A nanobody against a DUF1905 domain-containing protein

The surface this nanobody covers on its target, a DUF1905 domain-containing protein from Actinomycetes, is made mostly of loops and strands. One loop presents a tryptophan between two glycines, and the neighboring strands offer a largely nonpolar patch of methionine, proline and another tryptophan, with several charged residues nearby.

The target sequence is: MQLTFSGEVFHWRGPAPHHWVAVPAEDSEELATRPELSYGWGCIPAVVSVGRSRFETSLMPKDGRYLVPIKVAVRRAEGIELGDTIALDVRIGE

The starting nanobody is: DVQLVESGGGLVQPGGSLRLSCAASGRIDDDYAMGWFRQAPGKEREFIGAIILIFGSPYYALSEKGRFTISRDNSKNTLYLQMNSLRPEDTAVYYCAAIPWYLVKNPGAAYWGQGTLVTVSS

Structure prediction before any mutation:
Amino acid sequence: MQLTFSGEVFHWRGPAPHHWVAVPAEDSEELATRPELSYGWGCIPAVVSVGRSRFETSLMPKDGRYLVPIKVAVRRAEGIELGDTIALDVRIGE
Amino acid sequence: DVQLVESGGGLVQPGGSLRLSCAASGRIDDDYAMGWFRQAPGKEREFIGAIILIFGSPYYALSEKGRFTISRDNSKNTLYLQMNSLRPEDTAVYYCAAIPWYLVKNPGAAYWGQGTLVTVSS
């Protein structure tokens, strides 16, 4: 399963990293109907691409959406700041 | 080896509150997730929420309506589930579990407690 979207980088003082982009609501609803993607633990393992960076992470459920964490190293390599709109490619199930 | 022991279950009236505890023994590294699950009679086990220890903050199933709060006491190696506004539908055996988060694709790698029964009935 592959998702391609743009989203605004926002701050959430939850787990580190504190920079996140929400998966679109329709895609988040579809992901929620497929519990096998989370292996029963609620978070969804994924490979994320942004700009020239590619990294492994897990999508974290929050407030009816899944959130993509933007790691510090990726944020610095890509020059990403809070409030930026960035384009993401998220691959799940591989 | 990791051992998990749940406690705090019991009979409670609708609208009541309970706090469940999960005492962990053995070596639990920062790369573990610790979480709560439940299984009602005749139903499949349901994920409630977890903490990935290196991240420190809890996350919950998308179906969770904000009545349950997960917290952890690092000094006592204990995970808590605070349940408020309980309803008869919350009647279930509640399980604590732990897994290295990088092994979630292999659910057989998880450690499970024996469960504690919560009954919500008038």

All structures and effects on binding described here are computed predictions, and none is a measurement. Residues are numbered sequentially along each chain, without an antibody numbering scheme. At the outset, binder residues A33, F37, F47, A50, A97, I99 and V104 gather around target W41, while binder I52 and Y59 lie against target M60.

Trial 1 makes the substitution Y59R in the binder's CDR2. The tyrosine hydrogen bonds to the backbone of target W41 and rests against G42, C43, M60 and P61. The variant is predicted to bind worse than the starting design. It cannot be placed reliably on the target, so its contacts are unknown, though losing a ring that both packs and positions a hydrogen bond is a plausible cost.

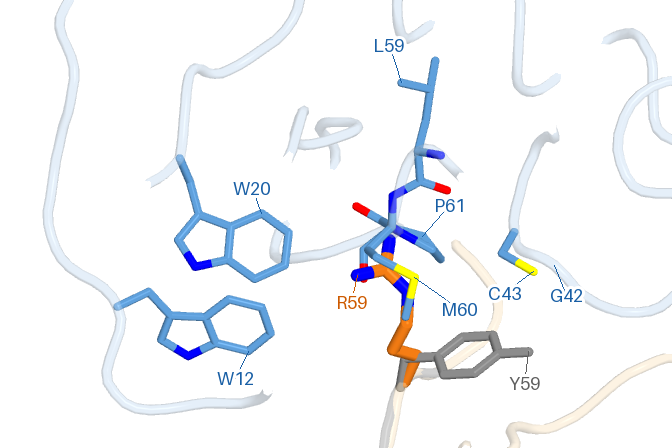
Y59R laid onto the earlier design's pose, with the old side chain gray, the new one orange and target residues, including G42, M60 and P61, blue. In every panel, a dashed line is a polar contact in that particular model; the discussion ignores those that don't recur across predictions.

Trial 2 tries A33V in CDR1, where the alanine touches target W41. The modelled interface improves, making this the best design so far. Valine still meets W41, and the pose shifts: binder F55 gains target W12 and W20, and binder I52 gains P61, while a few contacts with the W41 loop disappear. The added methyl groups probably fit the indole more closely, although the repositioning may also contribute.

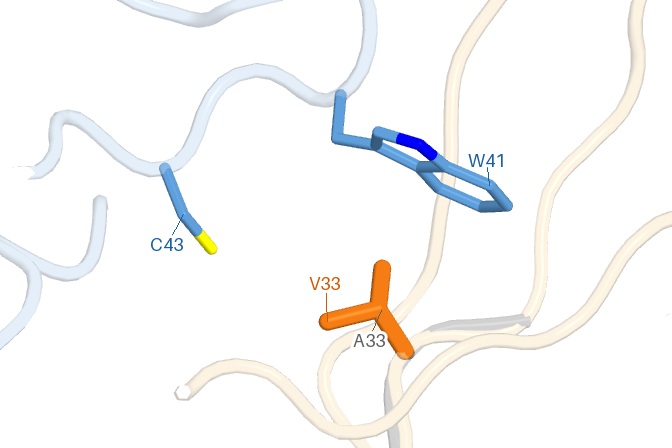
A33V beside target W41 and C43, with the old binder laid onto the new pose.

With V33 carried forward, trial 3 introduces W101S in CDR3. This tryptophan lies against target H18, S58, M60 and P69, and its backbone hydrogen bonds to S58. The substitution is predicted to destabilize the complex. Serine retains the backbone bond but none of the packing, and binder A110 now touches target W41. Serine is probably too small and polar to cover this patch.

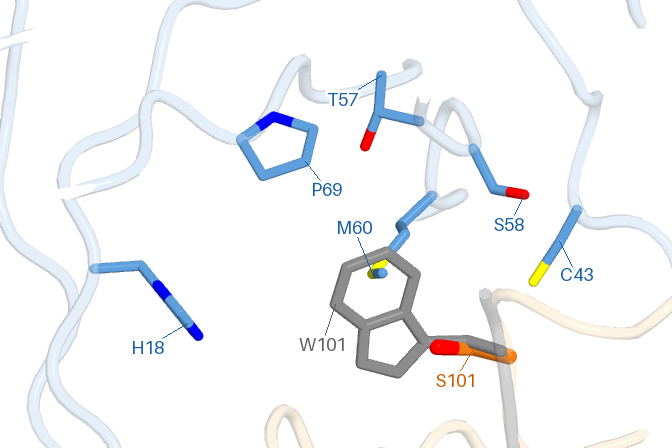
W101S with target H18, S58, M60 and P69.

Trial 4 tests V104M, replacing a CDR3 valine that touches target W41, C43 and P45. Predicted binding is worse than for the best design so far. Methionine keeps W41 and C43 but loses P45, which suggests that a compact, branched side chain fits here better than a longer one.

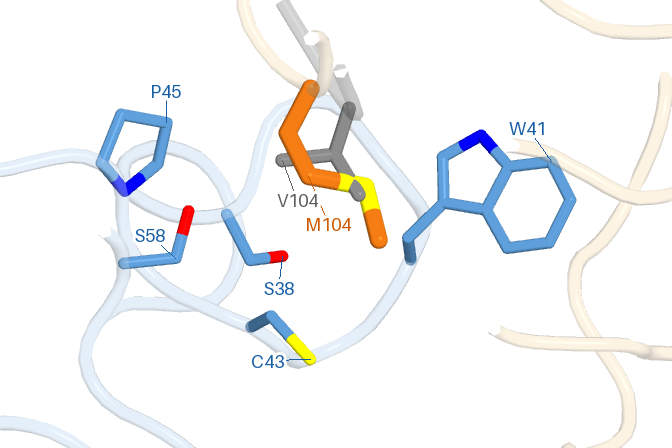
V104M with target W41, C43 and P45.

In trial 5, W101M replaces the binder tryptophan that covers target H18, S58, M60 and P69. This is predicted to be advantageous, and M101 joins V33 in the best design so far. Methionine settles against target W20 and M60 without the backbone bond to S58. Elsewhere, binder S57 gains a hydrogen bond to target D63, and binder L62 and Y102 reach target T33 and P69, though some packing on C43 and P45 is lost. A flexible nonpolar chain may preserve coverage of M60 while letting neighboring loops settle.

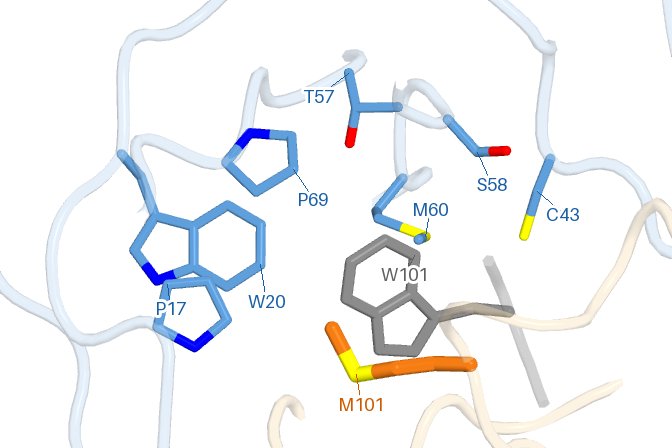
W101M with target W20, S58, M60 and P69.

Trial 6 makes F55W in CDR2, where phenylalanine sits among target W12, W20, M60, P61, K62 and L67. The modelled interface deteriorates sharply. In a shifted pose, tryptophan lies against target H18, W20 and P69 and makes a backbone hydrogen bond to R13. The hydrogen bonds from binder I54 to target W12 and from binder S57 to target D63 are lost. The larger ring apparently cannot occupy the phenylalanine's niche.

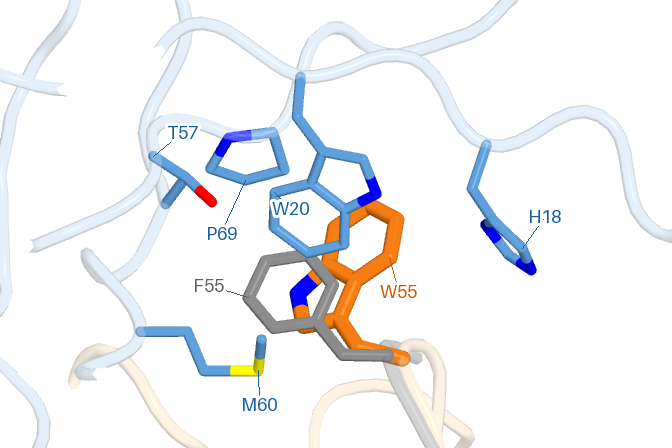
F55W near target H18, W20 and P69, with the old binder laid onto the new pose.

Trial 7 is Y59N, at the binder tyrosine that bonds to the backbone of target W41 and now touches G42 and P61. The variant is predicted to bind far worse. Asparagine keeps only P61, while binder S57 loses its bond to target D63 and binder K105 its salt bridge to target E56. Despite some new contacts elsewhere, the short amide seems unable to replace the tyrosine's reach.

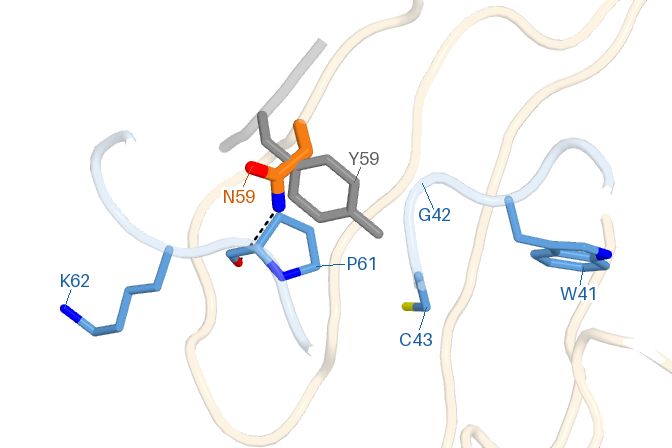
Y59N with target W41, G42 and P61.

Trial 8 introduces F55E, exchanging the binder ring that lies among target W12, W20, M60 and their neighbors for a carboxylate. This is predicted to be severely damaging. Glutamate only grazes target R13 and P15, the pose moves, and the hydrogen bonds to target W12 and D63 again disappear. Burying a charge in this largely hydrophobic niche is probably too costly.

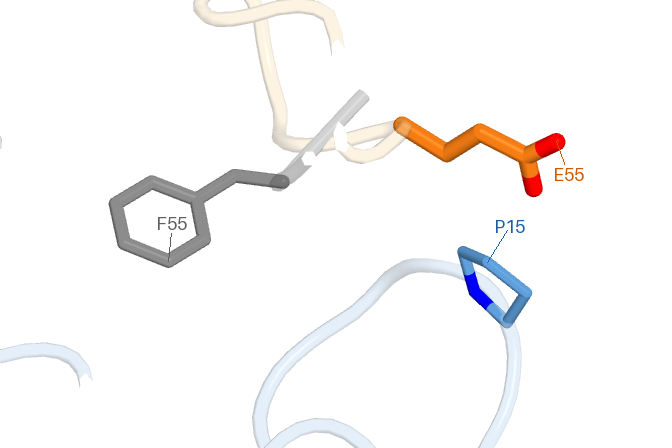
F55E near target P15, with the old binder laid onto the new pose.

In trial 9 the substitution is G35F, at a CDR1 glycine that makes only glancing contact with target W41. It is predicted to destabilize the complex greatly. No dependable pose emerges, so contacts cannot explain the result. One possibility is that the phenyl ring takes space that W41 needs.

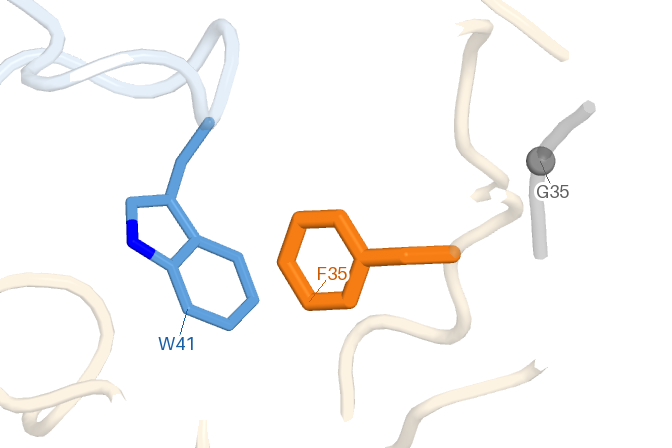
G35F with target W41.

Trial 10 tries V104W, where the binder's valine now touches target W41 and C43. The modelled interface deteriorates. Tryptophan keeps both partners and adds target M60, but binder Y102 loses target P69. As with methionine at this position, extra bulk may disturb the seating of CDR3, even when it reaches more of the target.

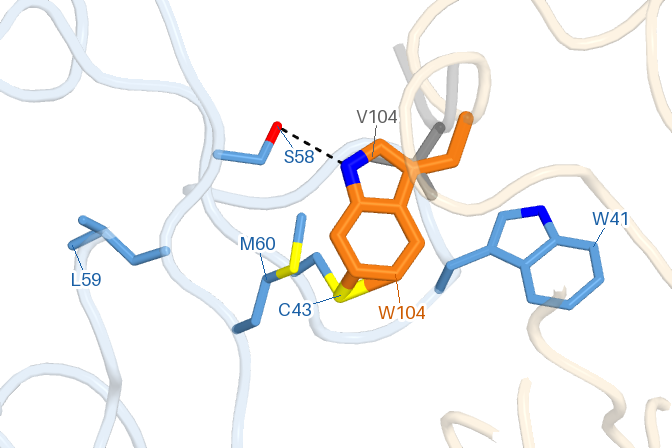
V104W with target W41, C43 and M60.

Trial 11 makes G35V at the binder glycine lying at the fringe of target W41. The variant is predicted to bind worse. Valine does contact W41, but binder V33 no longer does. Binder Y102 gains a hydrogen bond to target H18, while contacts with target D63 and T33 are lost. A side chain at position 35 seems to compete with the existing packing, consistent with the larger penalty for phenylalanine.

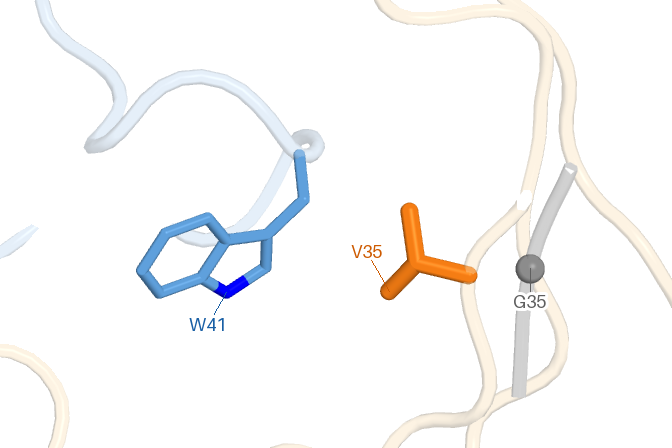
G35V with target W41.

Trial 12 tests I99F in CDR3, where isoleucine rests against target W41. Predicted binding falls steeply. Phenylalanine also touches W41, but binder A97 loses its contact with that residue. This small change hardly explains so large an effect, though a rigid ring may alter how the indole sits.

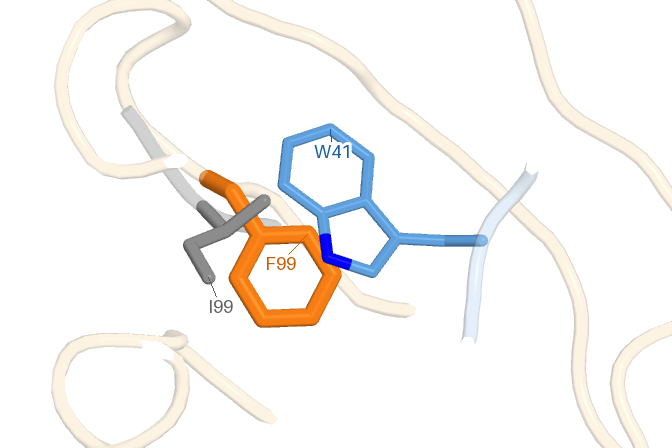
I99F with target W41.

Trial 13 introduces V33I, adding a carbon to the binder valine beside target W41. The substitution is predicted to stabilize the complex, so the best design so far now carries I33 and M101. Isoleucine has the same partner, and the only other change is that binder Y102 leaves target P69. With no new contact to account for the gain, a snugger fit against the indole is the likely reason.

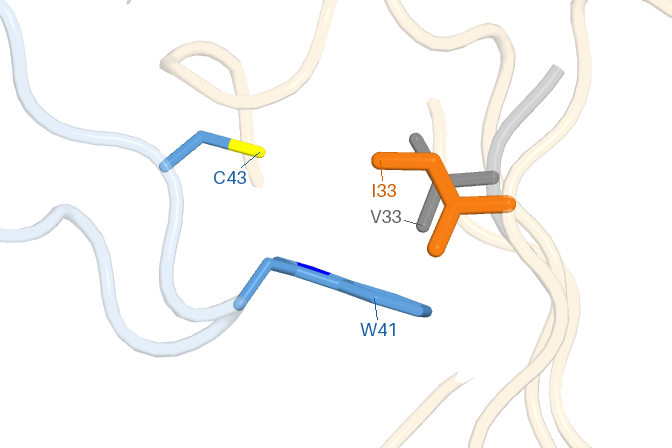
V33I with target W41 and C43.

Trial 14 applies Y59R to this updated binder, whose tyrosine still bonds to the backbone of target W41 and touches G42 and P61. The modelled interface deteriorates greatly. Arginine retains only P61, and binder S57 loses its bond to target D63, although some packing on target C43 and P45 returns. Length and hydrogen bond donors appear insufficient without the ring that holds the tyrosine hydroxyl in place.

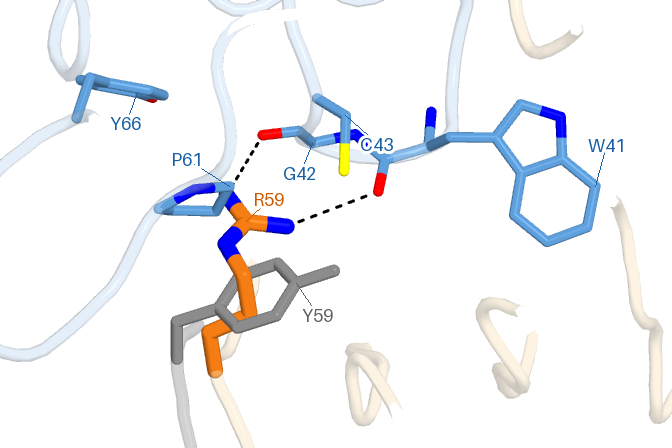
Y59R with target W41, G42, P61 and Y66.

In trial 15, I52R replaces a CDR2 isoleucine lying across target M60 and P61. The variant is predicted to bind far worse. Arginine keeps M60 but not P61, and the pose shifts. Binder Y59 gains some packing, while binder D31 leaves target P15 and binder I54 loses its backbone bond to target W12. A long, charged side chain probably suits this nonpolar spot poorly.

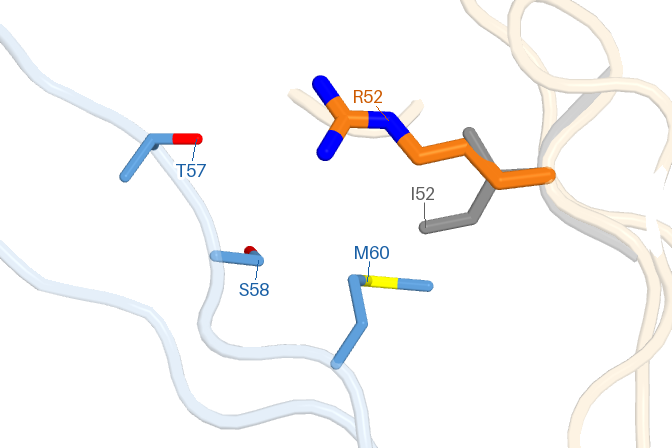
I52R near target T57, S58 and M60, with the old binder laid onto the new pose.

Trial 16 makes I33A, restoring the original residue where the binder's isoleucine meets target W41. This is predicted to be damaging. Alanine still touches W41 and binder A50 regains contact with it, so the contacts alone do not explain the decline. Together with the earlier trials here, it suggests that isoleucine fills space that alanine leaves open.

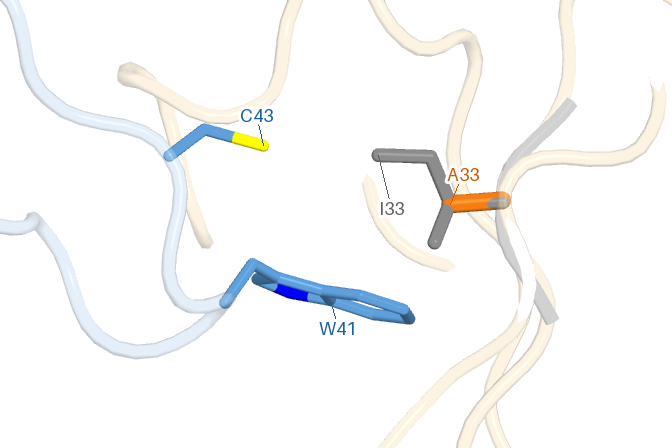
I33A with target W41 and C43.

Trial 17 tests I52N, putting an amide of similar size in place of the binder isoleucine on target M60 and P61. The complex is predicted to be strongly destabilized. Asparagine holds only M60, and the pose shifts. Binder D31 trades target P15 for a salt bridge with K71, binder F55 leaves target M60, and the backbone bond to target W12 is lost. Since arginine fares similarly, polarity is a likelier cause than size.

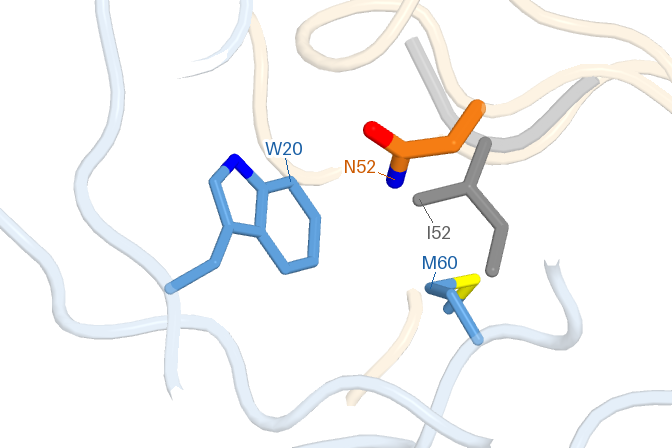
I52N near target W20 and M60, with the old binder laid onto the new pose.

The best design overall comes from trial 13. It differs from the start by A33I and W101M, has a confidently modelled interface, and is predicted to bind far better than the starting nanobody.

Its sequence is: DVQLVESGGGLVQPGGSLRLSCAASGRIDDDYIMGWFRQAPGKEREFIGAIILIFGSPYYALSEKGRFTISRDNSKNTLYLQMNSLRPEDTAVYYCAAIPMYLVKNPGAAYWGQGTLVTVSS

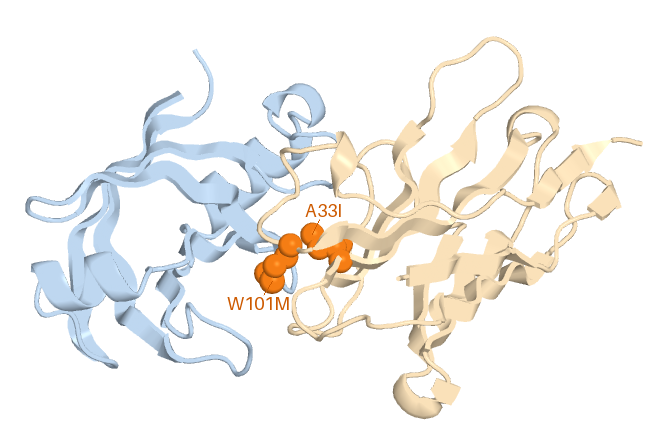
The whole final complex, with the target pale blue, the binder pale orange and the side chains from A33I and W101M as orange spheres.

For this target, the predictions favor a closely fitted nonpolar pocket around its W41, lined by binder I33, F37, F47, A97, I99 and V104. At binder position 33, isoleucine is preferred to valine, and valine to alanine. The other pocket positions tested resist added bulk, so the predictions favor keeping glycine at 35, isoleucine at 99 and valine at 104.

Over the target's W20, M60 and P61 patch, they favor hydrophobic binder side chains of moderate size: isoleucine at 52, phenylalanine at 55 and methionine at 101. Tyrosine at binder position 59 links the two regions, touching target P61 while bonding to the backbone of W41. In the final model, polar contacts from binder D30, S57 and K105 to target R13, D63 and E56 complete the interface, though no trial tests them directly. The changes to avoid, as far as these predictions go, are polar or charged residues at binder positions 52, 55 and 101, a larger ring at 55, and replacement of Y59.